Q: The target is 16S rRNA aminocarboxypropyltransferase, with this sequence: MELHVRYEGDDDPEKCTARKLARFDLAALHRTGRETPAGVVLNPHAERALSPADDTDMLVALDCSWETAGRAMFEIDGEHRALPFLVAANPVNYGQPFQLNTVEAFAGALAILGRWERAEELLSKFTWGHTFLELNEEPLRRYADCEDSSEVVAVQQAYLDAGED

The starting minibinder is: SLEKYKRIYKEMKYMTLKEMYEELLKLIEEVGEGDEELKKELMFNLKEISDMVNNSDDPDVLEEARNNYMMLYAKAMRKYKEKNQ

A: All structures and binding outcomes here are predictions, with no experimental measurements behind them.

Q: Binder E64, on helix 4, hydrogen-bonds to target W128. What is the expected binding outcome of E64->W?

A: Probably diminished binding, so E64 stays. The variant has no reliable placement on the target. A bulky indole may be a poor substitute for a carboxylate that can accept hydrogen bonds.

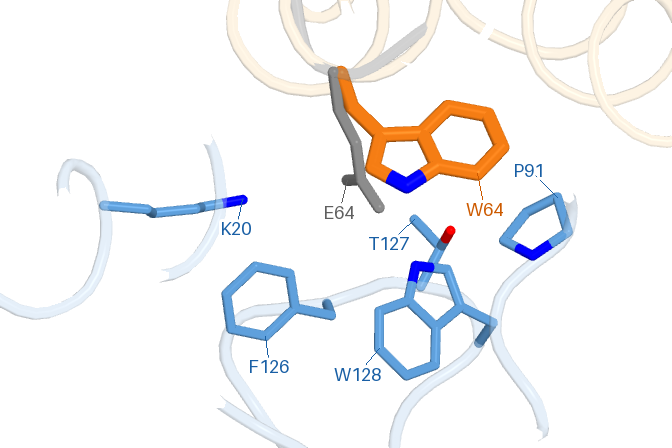
E64->W overlaid on the earlier pose, with the old side chain gray, the new one orange, and target K20, P91, F126, T127 and W128 blue. These views use one predicted model apiece and draw its polar contacts as dashes; the text counts only contacts that most of the models share.

Q: Binder N68, also on helix 4, rests against target V92. Briefly: N68->H and binding?

A: Predicted to impair it. How this variant would sit is uncertain, but the histidine ring may need more room than the small amide.

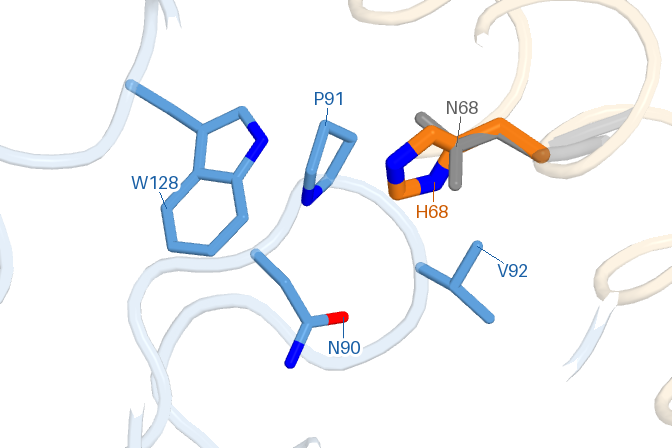
N68->H overlaid on the earlier pose, with target N90, P91, V92 and W128.

Q: Is N68->I, at that same contact with target V92, a favourable mutation?

A: No, it is predicted to be unfavourable, and no clear binding mode emerges. Although valine is a nonpolar neighbour, the two mutations together suggest that this spot suits asparagine's compact, polar shape. N68 stays.

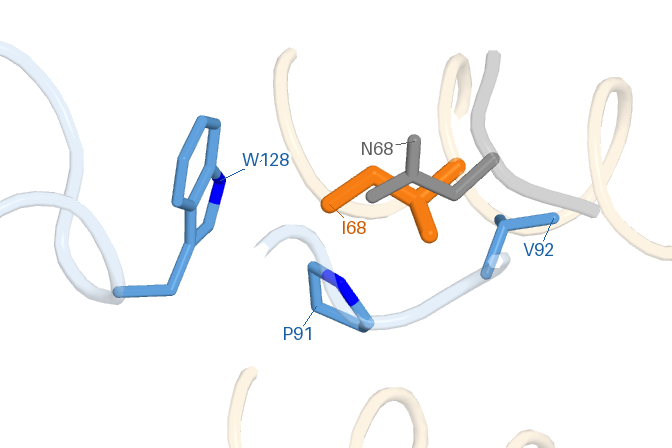
N68->I, shown with target P91, V92 and W128.

Q: On helix 1, binder Y9 only grazes target P13. What is expected of Y9->F?

A: Probably unchanged binding. Phenylalanine lies more fully against the proline, but neither that contact nor the lost hydroxyl seems to matter much. Y9 is retained.

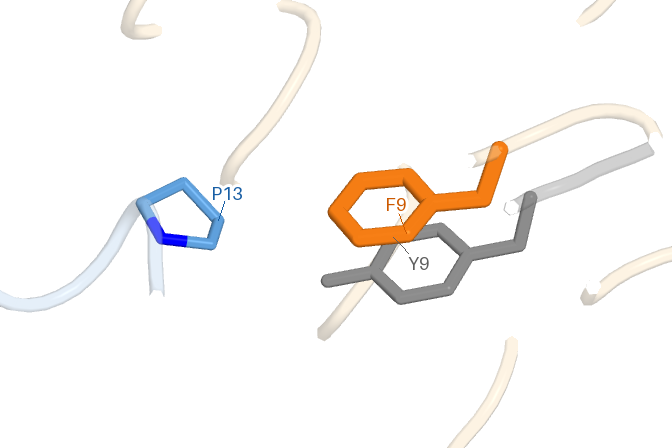
Y9->F, shown with target P13.

Q: Binder L72, on helix 4, makes only glancing contact with target V92. In short, what does L72->K do to binding?

A: Impairs it, in the prediction, so the mutation is dropped. No dependable complex emerges. Leucine may offer something lysine cannot, but so faint a contact does not reveal what.

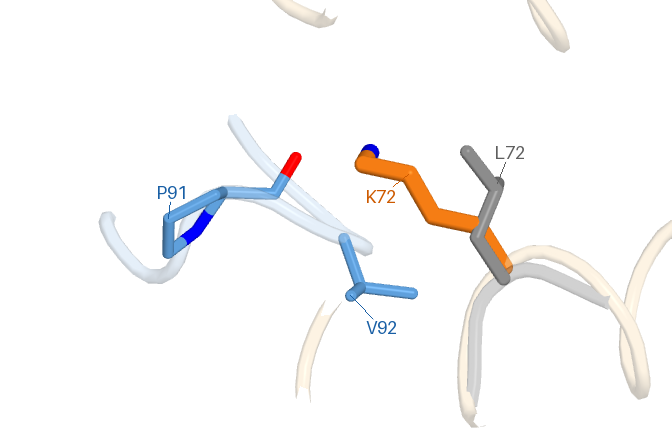
L72->K overlaid on the earlier pose, with target P91 and V92.

Q: Binder N45, on helix 3, hydrogen-bonds to the backbone of target P91 and V92 and nestles against V92. Would N45->R be favourable?

A: No, it is computed to be unfavourable, and the binder's position becomes uncertain. Backbone hydrogen bonds demand particular distances and angles, and the long arginine probably overshoots a loop that asparagine reaches neatly. N45 stays.

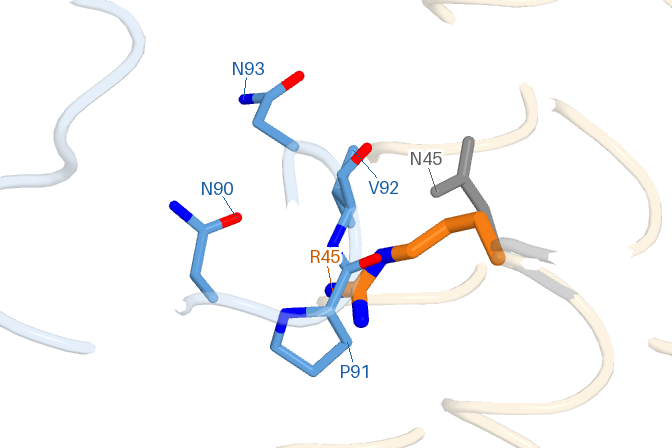
N45->R overlaid on the earlier pose, with target N90, P91, V92 and N93.

Q: Its neighbour F44 leans on target Y94. What outcome is expected from F44->Y?

A: Binding is probably about the same. Tyrosine keeps the contact with Y94, and binder E64 gains a hydrogen bond to target T127 without evident benefit. Either aromatic ring seems to serve, and the start remains the best design so far.

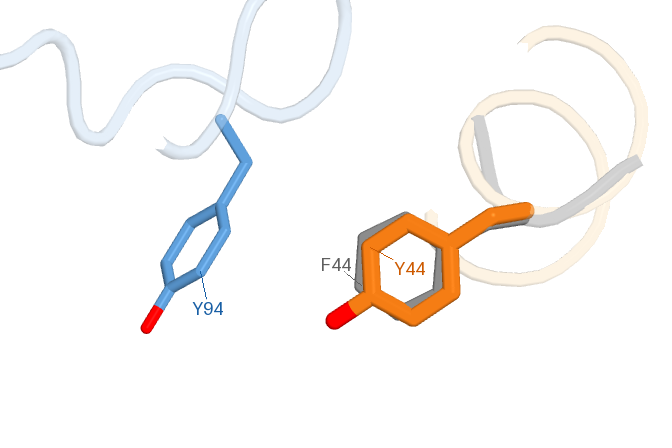
F44->Y, shown with target Y94.

Q: Binder M71, on helix 4, touches target P13, E14 and V92. Briefly: M71->Q and binding?

A: Predicted to improve it, making this the best design so far. Glutamine keeps those contacts and adds a hydrogen bond to the backbone of P13. It likely helps by combining a reach similar to methionine's with a polar tip.

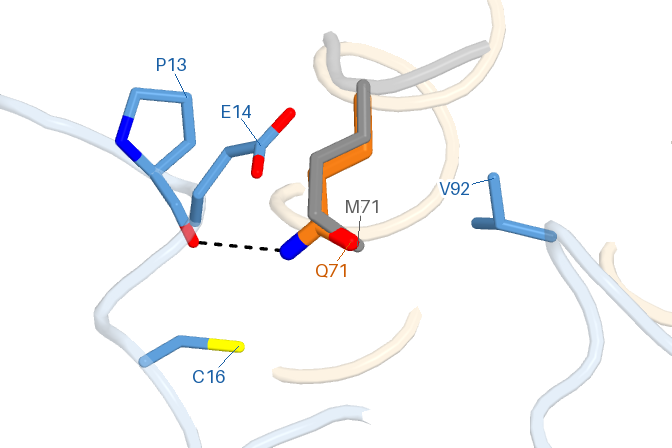
M71->Q, shown with target P13, E14, C16 and V92.

Q: With Q71 carried forward, is L72->V favourable, where the leucine just brushes target V92?

A: No, the prediction is unfavourable, with no trustworthy placement, so L72 stays. Valine is shorter and generally less suited to helices, which might matter more than the contact itself.

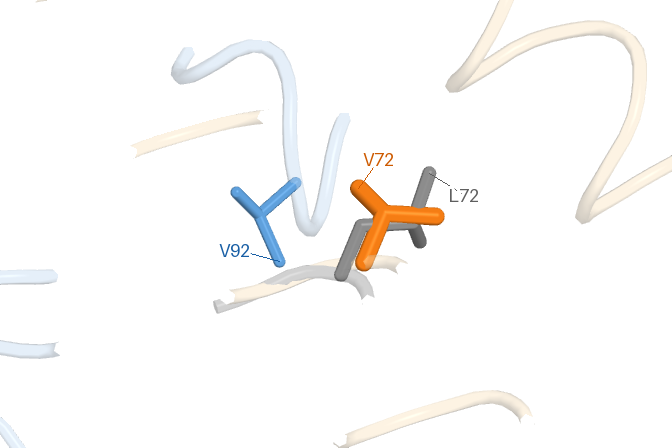
L72->V, shown with target V92.

Q: In the best design so far, binder E64 forms a salt bridge with target K20 as well as its hydrogen bond to W128. What is the expected outcome of E64->Y?

A: Probably greatly diminished binding, so the mutation is discarded. The bound arrangement is unresolved. As with tryptophan, a large neutral ring replaces the acid, suggesting that this site prefers negative charge to aromatic bulk.

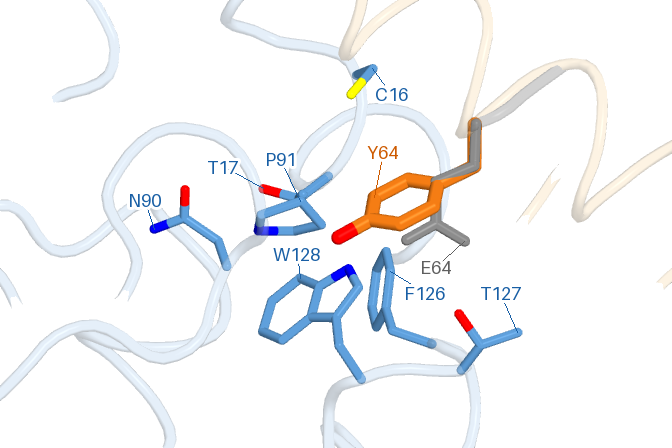
E64->Y overlaid on the earlier pose, with target residues including C16, P91, T127 and W128.

Q: Binder L72 still only skims target V92. In brief, how does L72->F affect binding?

A: It is predicted to impair it. Phenylalanine makes the same marginal contact, so the interface does not explain the loss. Leucine stays, having fared better than charged, smaller and larger replacements.

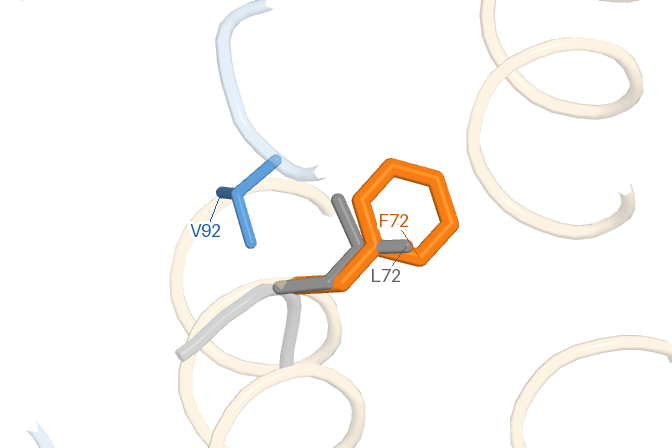
L72->F, shown with target V92.

Q: Binder Q71 hydrogen-bonds to the backbone of target P13 and touches P13, E14 and V92. Is Q71->Y a favourable mutation?

A: No, unfavourable as modelled, and the variant cannot be placed with confidence. A rigid ring probably fits poorly where the flexible methionine and glutamine are both accommodated. Q71 is kept.

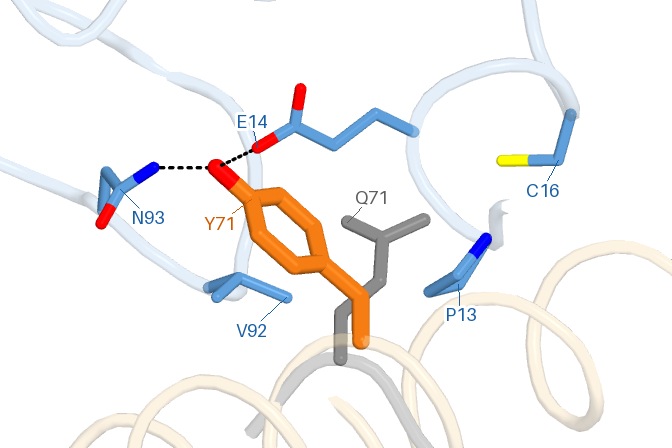
Q71->Y, shown with target P13, E14, C16, V92 and N93.

Q: On helix 3, binder E48 lies against target P91. What binding outcome is expected for E48->L?

A: Probably greatly improved binding, and this becomes the best design so far. Leucine keeps the P91 contact and also reaches target Y94. Those rings offer a largely nonpolar surface, which leucine can presumably cover without the cost of stripping water from a carboxylate.

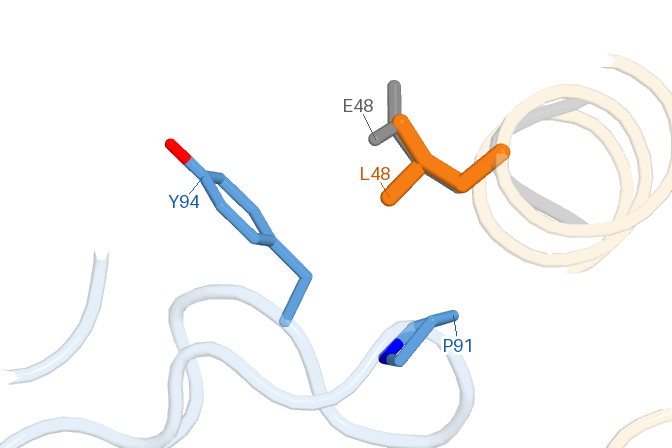
E48->L, shown with target P91 and Y94.

Q: With L48 and Q71 in place, binder E64 still pairs with target K20 and hydrogen-bonds to W128. Briefly: E64->D and binding?

A: Predicted to improve it, so D64 joins the best design so far. Aspartate gives up the W128 hydrogen bond but keeps the salt bridge and now sits snugly against K20. The shorter acid may hold that lysine better, and the charge appears more important than the bond to W128.

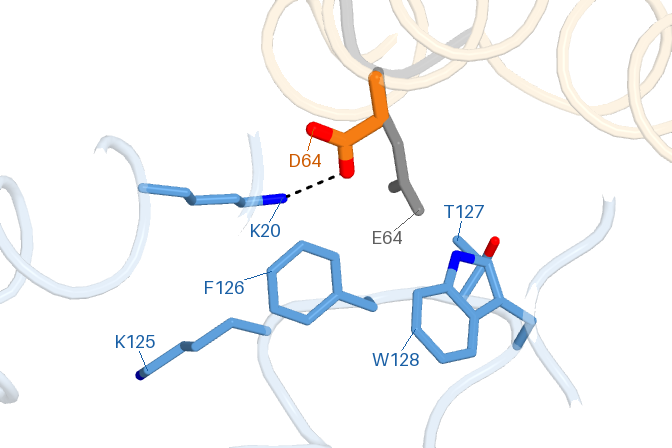
E64->D, shown with target K20, K125, F126, T127 and W128.

Q: Binder M70, on helix 4, rests on target P13. Is M70->V a favourable step?

A: No, it is expected to be unfavourable, so M70 stays. Valine still touches P13. Elsewhere, binder E63 gains a salt bridge with target R23 and binder N68 meets target P91, while binder Q71 loses contact with target E14. These mixed shifts give no clear explanation, though a short, branched side chain may suit this helix less well.

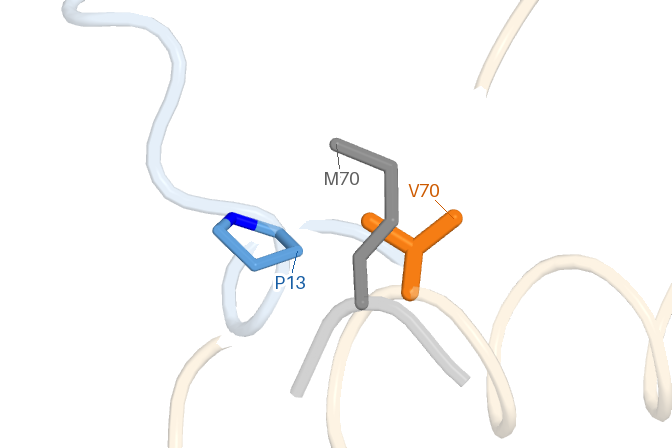
M70->V, shown with target P13.

Q: Which design is best overall?

A: The one carrying E48->L + E64->D + M71->Q: SLEKYKRIYKEMKYMTLKEMYEELLKLIEEVGEGDEELKKELMFNLKLISDMVNNSDDPDVLEDARNNYMQLYAKAMRKYKEKNQ

It is predicted to bind far better than the start, with a confidently modelled interface on helices 3 and 4. In this complex, binder Q71 touches target E14 and V92 but no longer shows the hydrogen bond to P13, so that explanation for its benefit is tentative.

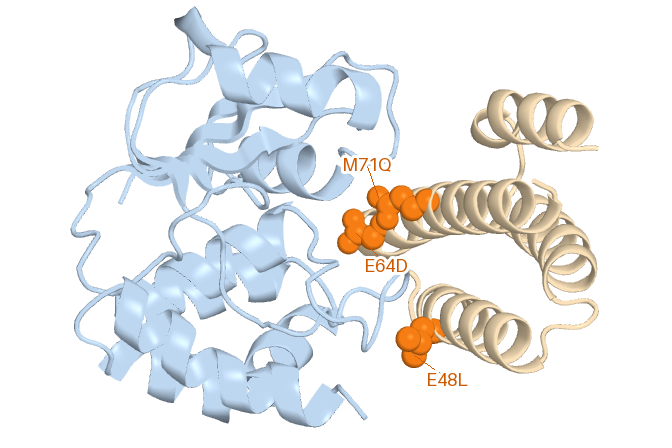
The whole final complex, with the target pale blue, the binder pale orange, and binder L48, D64 and Q71 as orange spheres.

Q: What does this target want from a binder?

A: The predictions favour nonpolar cover for target P91 and Y94, with leucine at binder position 48 and phenylalanine or tyrosine at 44. Around target V92 they favour amides: N45 for the backbone hydrogen bonds, compact N68 and the longer Q71. They also prefer a short acid at 64 facing target K20, methionine over valine at 70 against target P13, and leucine at 72 despite its slight contact.

Other modelled contacts are not probed by any step. Binder D60 and R78 form salt bridges with target R23 and E14, binder M52 and V61 touch target W128 and T127, and binder K75 hydrogen-bonds to the backbone of target V92.

On the binder, the predictions argue against large aromatics at 64 and 71, arginine at 45, glutamate at 48, histidine or isoleucine at 68, and lysine, valine or phenylalanine at 72.